Swapping residues in an antibody Fv against ornithine carbamoyltransferase

The target is ornithine carbamoyltransferase: MDCVMCGLANGVEPDAVYFADDDIVAVTPLRKMSRVHYVLLPREHIDDLPTLLRDHPKLAAKIMQRAAEIATERKIDATGYRLVWNFGPDTKQRIPHPHLHLLGGQRMTDTLA

The starting Fv is: VH: QVQLVQSGAEVKKPGASVKVSCKASGYTFTRKNIHWVRQAPGQGLEWMGYINAYNGDTKYNEKFKGKATMTSDTSASTAYMELSSLRSDDTAVYYCARKGNKVVMLAYWGQGTTVTVSS VL: DIVMTQSPSTLSASVGDRVTITCKASQSIGYNLAWYQQKPGKAPKLLISDVDELLSGVPSRFSGSGSGTEFTLTISSLQPDDFATYFCQQNFDLPFTFGQGTKLEIK

Here is the predicted structure of the unmutated complex.
Amino acid sequence: MDCVMCGLANGVEPDAVYFADDDIVAVTPLRKMSRVHYVLLPREHIDDLPTLLRDHPKLAAKIMQRAAEIATERKIDATGYRLVWNFGPDTKQRIPHPHLHLLGGQRMTDTLA
Amino acid sequence: QVQLVQSGAEVKKPGASVKVSCKASGYTFTRKNIHWVRQAPGQGLEWMGYINAYNGDTKYNEKFKGKATMTSDTSASTAYMELSSLRSDDTAVYYCARKGNKVVMLAYWGQGTTVTVSS
Amino acid sequence: DIVMTQSPSTLSASVGDRVTITCKASQSIGYNLAWYQQKPGKAPKLLISDVDELLSGVPSRFSGSGSGTEFTLTISSLQPDDFATYFCQQNFDLPFTFGQGTKLEIK
Repeated sequence: MDCVMCGLANGVEPDAVYFADDDIVAVTPLRKMSRVHYVLLPREHIDDLPTLLRDHPKLAAKIMQRAAEIATERKIDATGYRLVWNFGPDTKQRIPHPHLHLLGGQRMTDTLA
Repeated sequence: QVQLVQSGAEVKKPGASVKVSCKASGYTFTRKNIHWVRQAPGQGLEWMGYINAYNGDTKYNEKFKGKATMTSDTSASTAYMELSSLRSDDTAVYYCARKGNKVVMLAYWGQGTTVTVSS
Repeated sequence: DIVMTQSPSTLSASVGDRVTITCKASQSIGYNLAWYQQKPGKAPKLLISDVDELLSGVPSRFSGSGSGTEFTLTISSLQPDDFATYFCQQNFDLPFTFGQGTKLEIK
């Protein structure tokens, strides 16, 4: 496993796993950025976010749908949440395997960047 | 329902070793790490480390490296912790624990195993 | 290692009292804080995860608050079953560490 995210999807950090099915894994990051914070990723290795969006658009949609379901389970659907995909060095992305941040459970600023 | 059942109390002399067991039931054993926590008499809780039941990988609190060895037997759904070269200050209750399914904190605890080291 | 410091070490109170226990972290841990209850001869019981999220079956008189470096556990109206030792714990960084404990006793 050269990909850190593939390792998370395949049991290297089982305590971090909040949800998993055949296609998607949701993990709790060690250092949460909001009161509710999950990272959702494809179980399959995919090189980067443009590849996911171009070649696997239905999987990208399923990942966002799963994030919304988790938001309901964590009771942040009425108060609101953000879904964030990062791509490229200006976002300080370190891991190219695409992953979606679900953030919520607290008031957030209007600053998107 | 998730249960962690530990082996019984042990009385040992200095220099001996002891192996504490933690039998898990009520879930798929490989899906969560087994953590070990120590509590010396009249004192607080100390996290000792965990074992990944899926692949055998371990993470130790540096304080206990060389003292504790964590292993598991997936076929028996059992985790083990061995303490070597016992000293009187190893006298404590040793707990195994597991994180919750949806909770990242230690939600399930064994009953504890008292290890007494005396000459 | 992140040091978790509880205050007070011992707290005497009567049934019906409102009590507050404080936990300080030696560095910011965000919301990565749990509270445990332990009775003599028993394993710790997780009460609160992520600062303020009560576990199922935990009475609503328990509440948690705080963020960053300072956290509190509050029991709004103390009951006989609540006399125990309470520990905070951070899960922000390895090694995971506990506070030294607060013993809550009958006055």

Every structure and every effect on binding here comes from computational prediction, not from measurement.

Step 1 is H:Y50E/H:N52D/L:E53D/L:F96P (H: and L: mark the binder's heavy and light chains, target residues have no prefix, and each chain is numbered sequentially). H:N52 hydrogen-bonds to the backbone of G11 and V12 and rests against P14, L:E53 pairs with R74, and H:Y50 and L:F96 graze E13 and L30 respectively. The predicted consequence is greatly weakened binding, so the starting design remains the incumbent. The model cannot place the variant reliably. New acids near E13 and D15 may be repelled, though no swap is isolated.

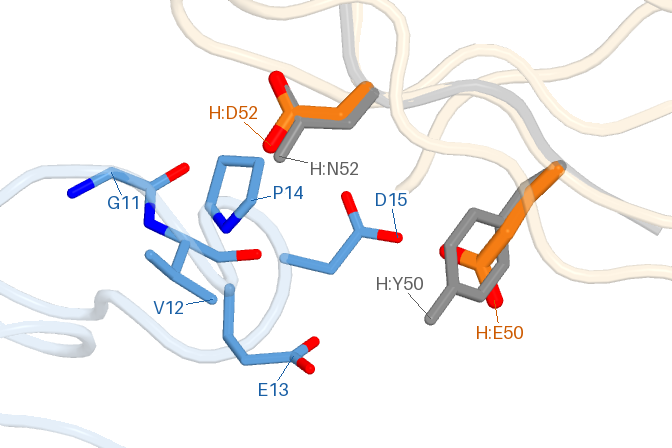
H:N52D/H:Y50E overlaid on the incumbent's pose near G11, V12, E13, P14 and D15, with old side chains gray, new ones orange and target residues blue. Throughout, dashed lines are the polar contacts of just the one model drawn; some don't hold up in repeat predictions, and the text doesn't count them.

Step 2 is H:K32A/H:K102Y/L:Y31D/L:F92W. H:K32 hydrogen-bonds to the backbone of P14 and V17, H:K102 lies against Y18 and pairs with E73, L:Y31 leans on R35, and L:F92 on R31. In this variant, the modelled interaction is much weaker. No dependable pose emerges, plausibly because the polar contacts of both lysines are gone.

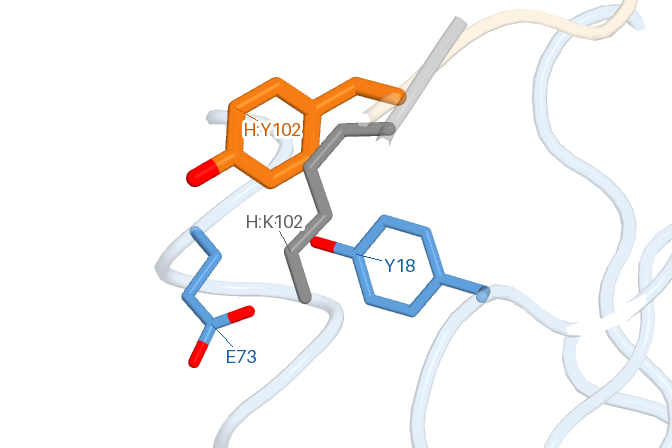
H:K102Y beside Y18 and E73.

Step 3, H:K32R/H:N33S/H:K102R/L:Y31Q, revisits those lysines and the tyrosine on R35. It also replaces H:N33, which nestles against P14 and D15 and hydrogen-bonds to D15. The model says this severely weakens the interface, leaving the new contacts uncertain. Keeping the positive charges is not enough here, which suggests that side-chain shape and reach matter too.

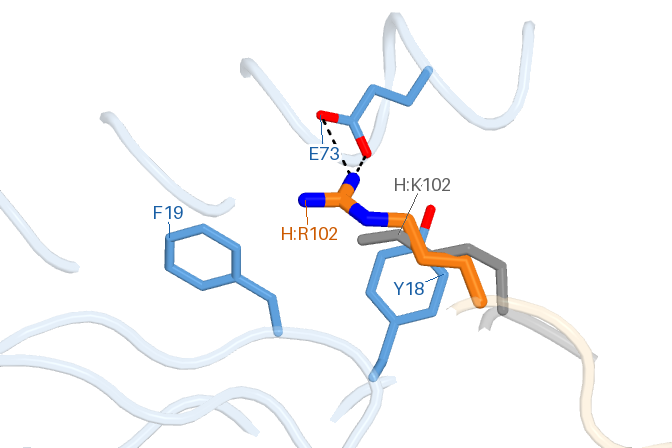
H:K102R with Y18, F19 and E73.

Step 4 is L:Y31K/L:N32W. The tyrosine sits against R35, while the asparagine only brushes L30 and K32. The predicted verdict is strongly unfavorable. There is no trustworthy pose to inspect, but lysine brings positive charge to an already basic patch, and tryptophan may crowd it.

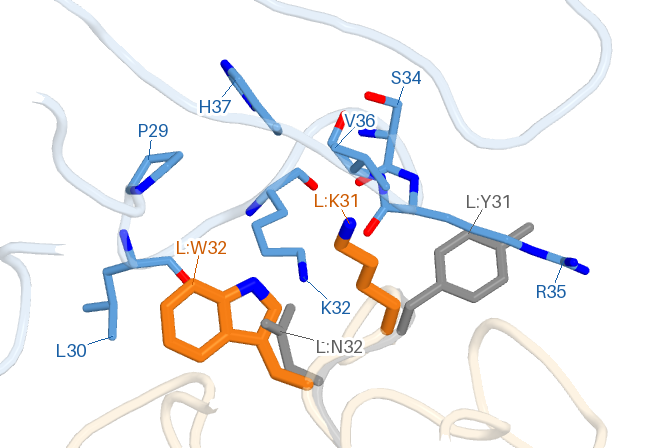
L:Y31K/L:N32W overlaid on the incumbent's pose near L30, K32, S34 and R35.

Step 5 is H:N33I/L:Y31Q/L:D93M/L:F96S. The old residues supply, in order, hydrogen bonding to D15, packing against R35, a salt bridge to R31 and a faint touch on L30. The computed result is a large loss relative to the incumbent, with no settled docking. Putting hydrophobic residues opposite the charged D15 and R31 is a plausible cause.

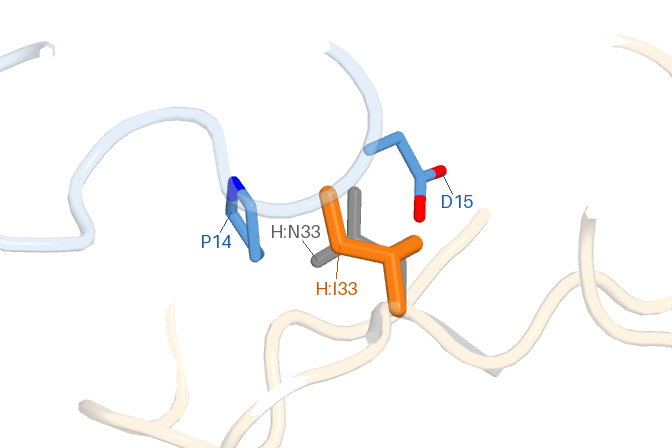
H:N33I overlaid on the incumbent's pose beside P14 and D15.

Step 6 is H:K99E/L:N32L. H:K99 rests against D15, and L:N32 skims L30 and K32. The expected consequence is far weaker binding, and the variant's placement is unreliable. The charge reversal probably repels D15, while leucine offers K32 no polar partner. Either could contribute.

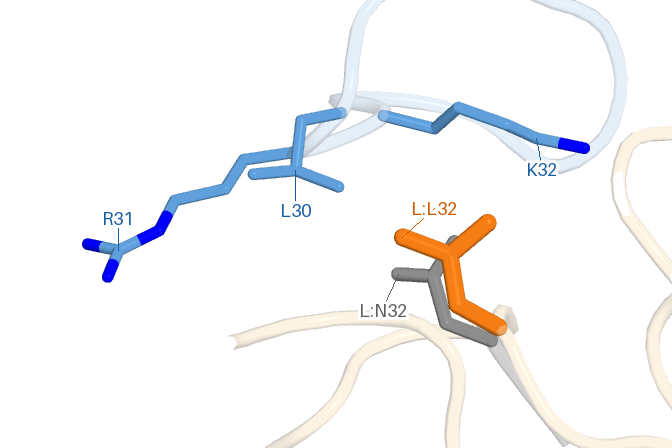
L:N32L overlaid on the incumbent's pose near L30, R31 and K32.

Step 7 is H:N33D/H:Y50F/L:Y31I/L:F96M. H:N33 holds P14 and D15, L:Y31 meets R35, and the other two lightly touch E13 and L30. In this variant, the predicted interaction is sharply weakened, without a credible pose. Aspartate has asparagine's shape but lacks its side-chain hydrogen-bond donor and carries the same charge as D15, making H:N33D a reasonable suspect.

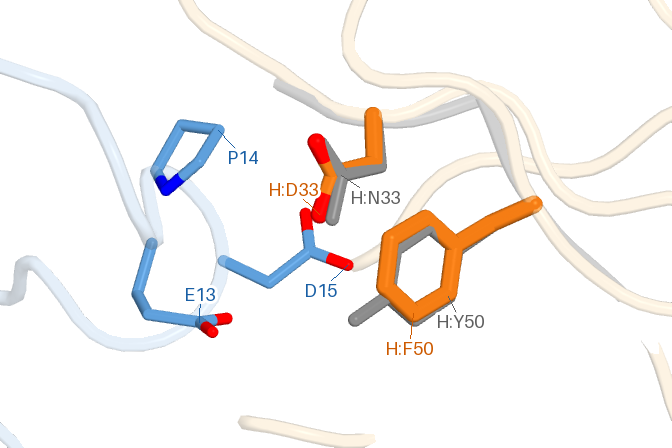
H:N33D/H:Y50F overlaid on the incumbent's pose near E13, P14 and D15.

Step 8 is H:Y54Q alone, replacing a ring that lies against G11. The model says this strengthens the interface, and the variant becomes the incumbent. H:Q54 hydrogen-bonds to the backbone of N10. Glycine offers a ring little to pack against, so a flexible amide that reaches the neighboring backbone probably suits this spot better.

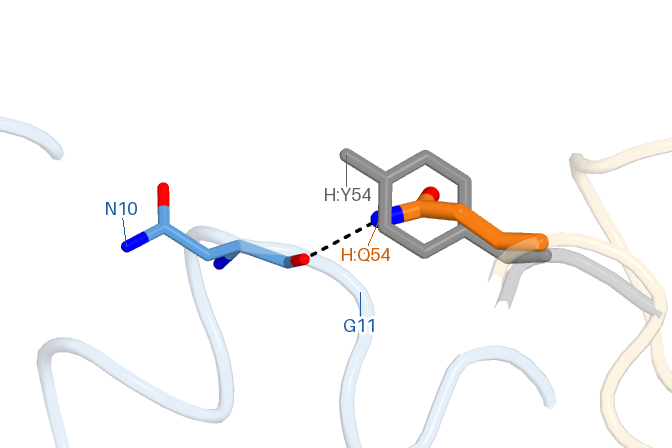
H:Y54Q beside N10 and G11.

Step 9 is L:F92Y/L:L94Y. L:F92 lies along R31, and L:L94 has no consistent target contact. The computed verdict is favorable, and both swaps are carried forward. L:Y92 keeps the packing against R31, while L:Y94 now reaches L30. Covering that hydrophobic leucine with a ring could explain the gain, but neither swap is tested alone.

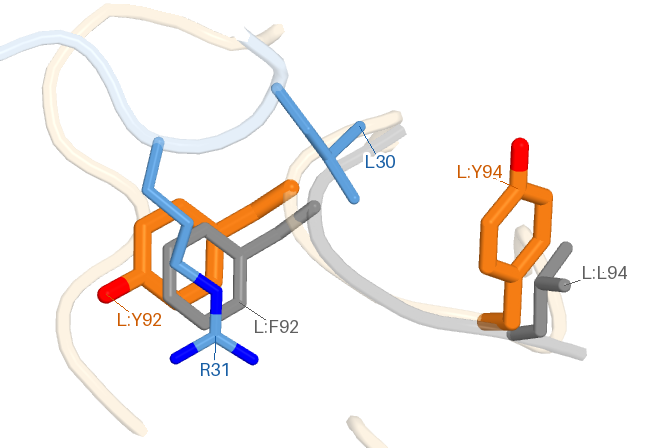
L:F92Y/L:L94Y with L30 and R31.

Step 10 is H:T30F/H:N33H/H:Q54S/H:K102F. H:T30 grazes P14, H:N33 bonds to D15, H:Q54 bonds to the N10 backbone, and H:K102 meets Y18 and E73. Predicted binding shows a heavy loss relative to the incumbent, and the geometry is unresolved. Histidine may fit poorly against D15, serine may fall short of N10, and phenylalanine cannot form a salt bridge.

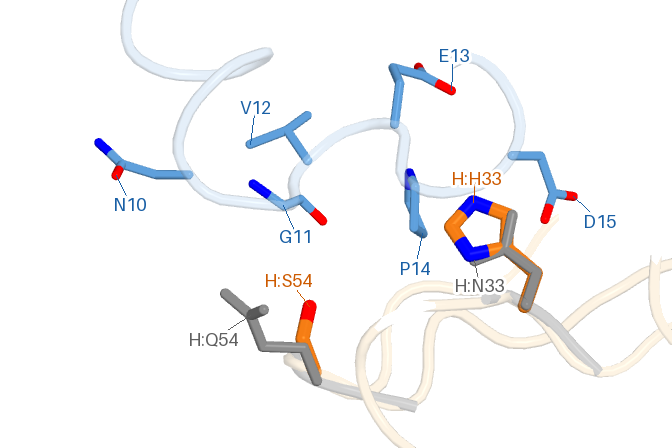
H:N33H/H:Q54S overlaid on the incumbent's pose along N10 through D15.

Step 11 is H:R31E/H:N101D/L:Y31W/L:E53D. H:R31 brushes P14, H:N101 brushes V17 and Y18, L:Y31 rests on R35, and L:E53 pairs with both R35 and R74 in the incumbent. The modelled consequence is roughly preserved binding, and the swaps are not kept. L:W31 spreads across S34, R35 and Q106, L:D53 retains the salt bridges, and the swapped heavy-chain residues stay peripheral. Elsewhere, H:K102 and L:N32 gain hydrogen bonds to the backbones of Y18 and L30 respectively, but H:K102 loses its bridge to E73. These changes may cancel out.

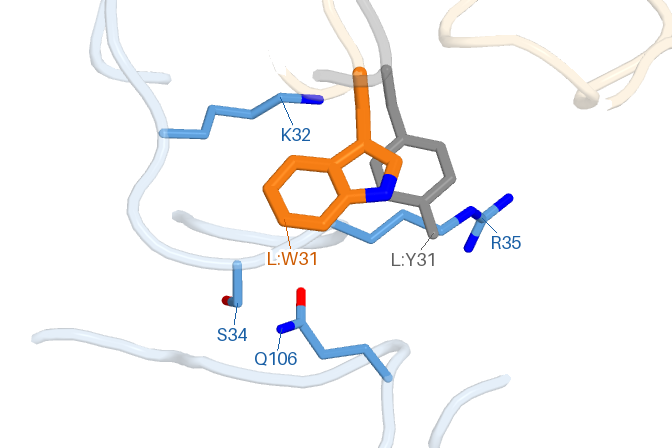
L:Y31W among K32, S34, R35 and Q106.

Step 12 is H:N55D/L:D93S. H:N55 just reaches V12, and L:D93 forms a salt bridge with R31. In this variant, the predicted interaction is weakened, so the incumbent stands. H:D55 makes no lasting contact, and L:S93 hydrogen-bonds to R31. Trading a charge pair for a neutral hydrogen bond is the likely cost, although H:N55D may share the blame.

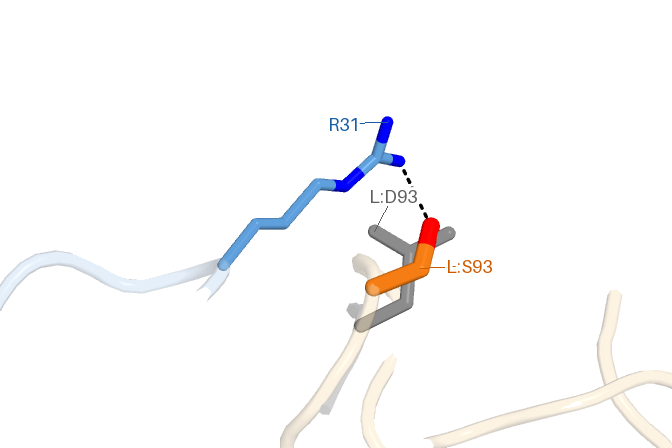
L:D93S beside R31.

Step 13 is H:R31Q, at a position that only skims P14. The model says this leaves the interface about as strong as before, and the incumbent stays. Glutamine makes the same glancing contact, suggesting that the arginine's charge contributes little.

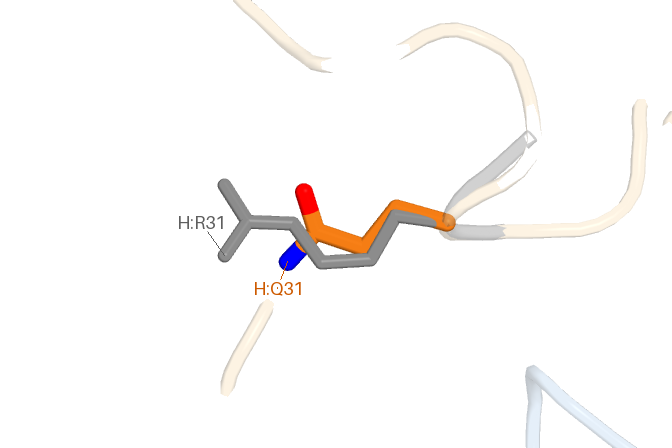
H:R31Q, with no target residue close enough to draw.

Step 14 is H:K32Q/H:N33D, changing the neighbors that hydrogen-bond to the target's backbone at P14 and V17 and to D15. The predicted verdict is very unfavorable, with no convincing bound arrangement. An acid again goes in opposite D15, and glutamine may not reproduce the lysine's hold on the backbone.

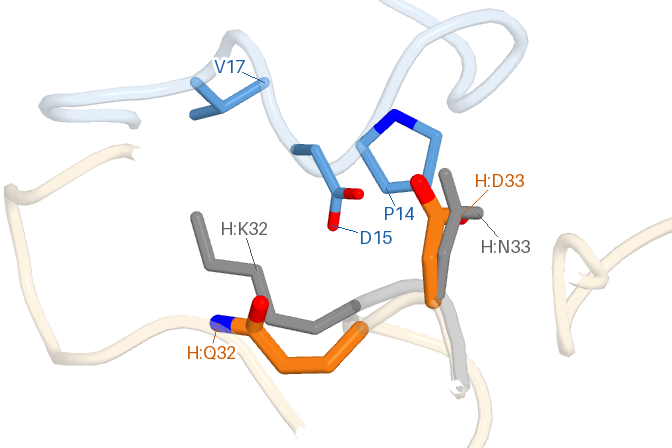
H:K32Q/H:N33D overlaid on the incumbent's pose near P14, D15 and V17.

Step 15 is H:N101D/H:V104P/H:M105Y/L:N32D. H:N101 grazes V17 and Y18, H:V104 sits against T28, H:M105 has no persistent contact, and L:N32 brushes L30 and K32. Computed binding shows a gain over the incumbent, and all four swaps are kept. L:D32 forms a salt bridge with K32, while H:D101 stays marginal and neither H:P104 nor H:Y105 steadily touches the target. L:D50 gains a backbone hydrogen bond with R35 and L:D93 settles against R31, though L:E53 loses its bridge to R35. Another acid facing the basic patch is the most visible explanation, but the heavy-chain swaps could also help by shaping their loop.

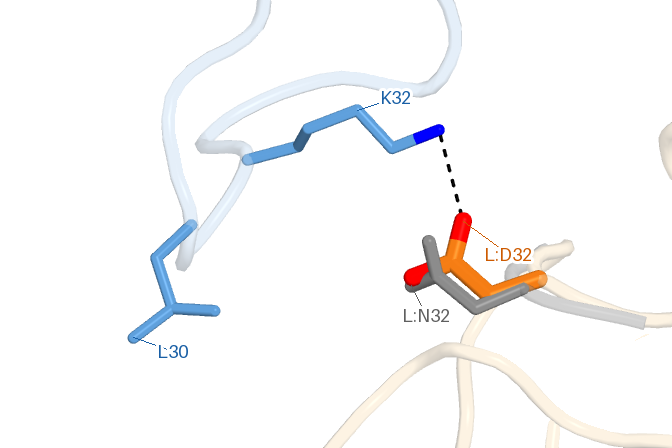
L:N32D with L30 and K32.

Step 16 is H:R31L, again replacing the arginine at the edge of P14. The predicted consequence is essentially preserved binding, and the swap is not adopted. Leucine touches P14 just as lightly, consistent with a tolerant position. H:K32 loses its hydrogen bond to the V17 backbone, and the contacts do not explain why that costs so little.

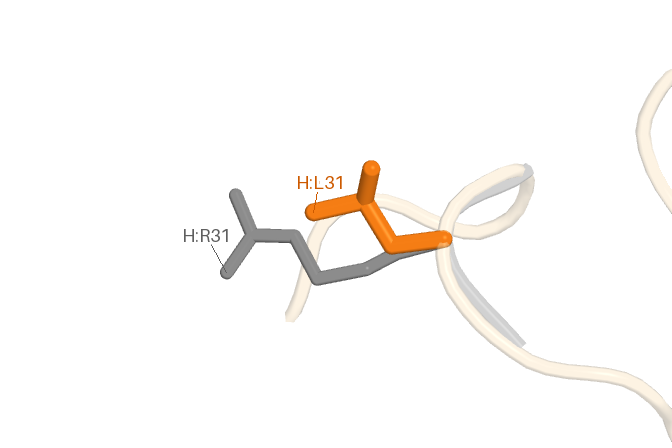
H:R31L, with no target residue near enough to show.

The best design overall comes from step 15 and is predicted to bind far better than the start. It carries H:Y54Q/H:N101D/H:V104P/H:M105Y/L:N32D/L:F92Y/L:L94Y, and its interface is modelled with confidence.

Its sequence is: VH: QVQLVQSGAEVKKPGASVKVSCKASGYTFTRKNIHWVRQAPGQGLEWMGYINAQNGDTKYNEKFKGKATMTSDTSASTAYMELSSLRSDDTAVYYCARKGDKVPYLAYWGQGTTVTVSS VL: DIVMTQSPSTLSASVGDRVTITCKASQSIGYDLAWYQQKPGKAPKLLISDVDELLSGVPSRFSGSGSGTEFTLTISSLQPDDFATYFCQQNYDYPFTFGQGTKLEIK

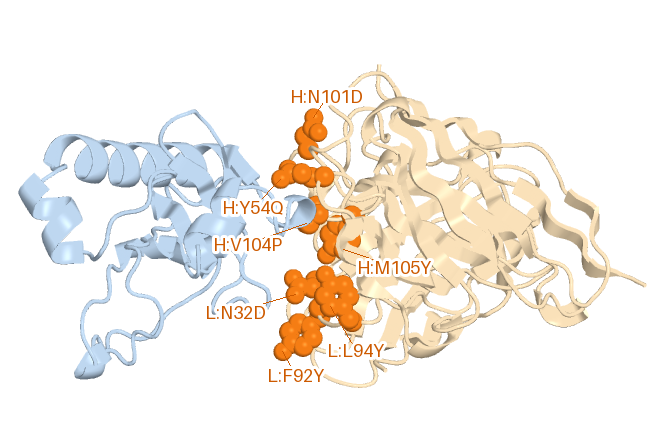
The whole final complex, with the target pale blue, the binder pale orange and side chains that differ from the start as orange spheres.

On the heavy chain, the predictions favor hydrogen-bonding side chains along the target's N10 to Y18 stretch. That means amides at H:Q54 and H:N52 for the backbone of N10 to V12, H:N33 and H:H35 for D15 with H:K99 alongside, and H:K32 for the V17 backbone. H:K102 supplies a long basic side chain for Y18 and E73. Of these, only H:Q54 has its benefit isolated by a single swap.

On the light chain, they favor acids and aromatic rings facing a basic surface. L:D93 pairs with R31, L:D32 with K32, L:D52 with R35, and L:D50 and L:E53 with R74. Meanwhile L:Y31, L:Y92 and L:Y94 lie against R35, R31 and L30 respectively.

The predictions argue against acids close to D15, replacing H:N33 or H:K32, removing the charge of L:D93, and putting hydrophobic residues in place of L:D32 or nonaromatic ones in place of L:Y31. Each of those warnings rests on combined swaps. The clearest room for variation is at H:R31, where glutamine and leucine each leave predicted binding about the same.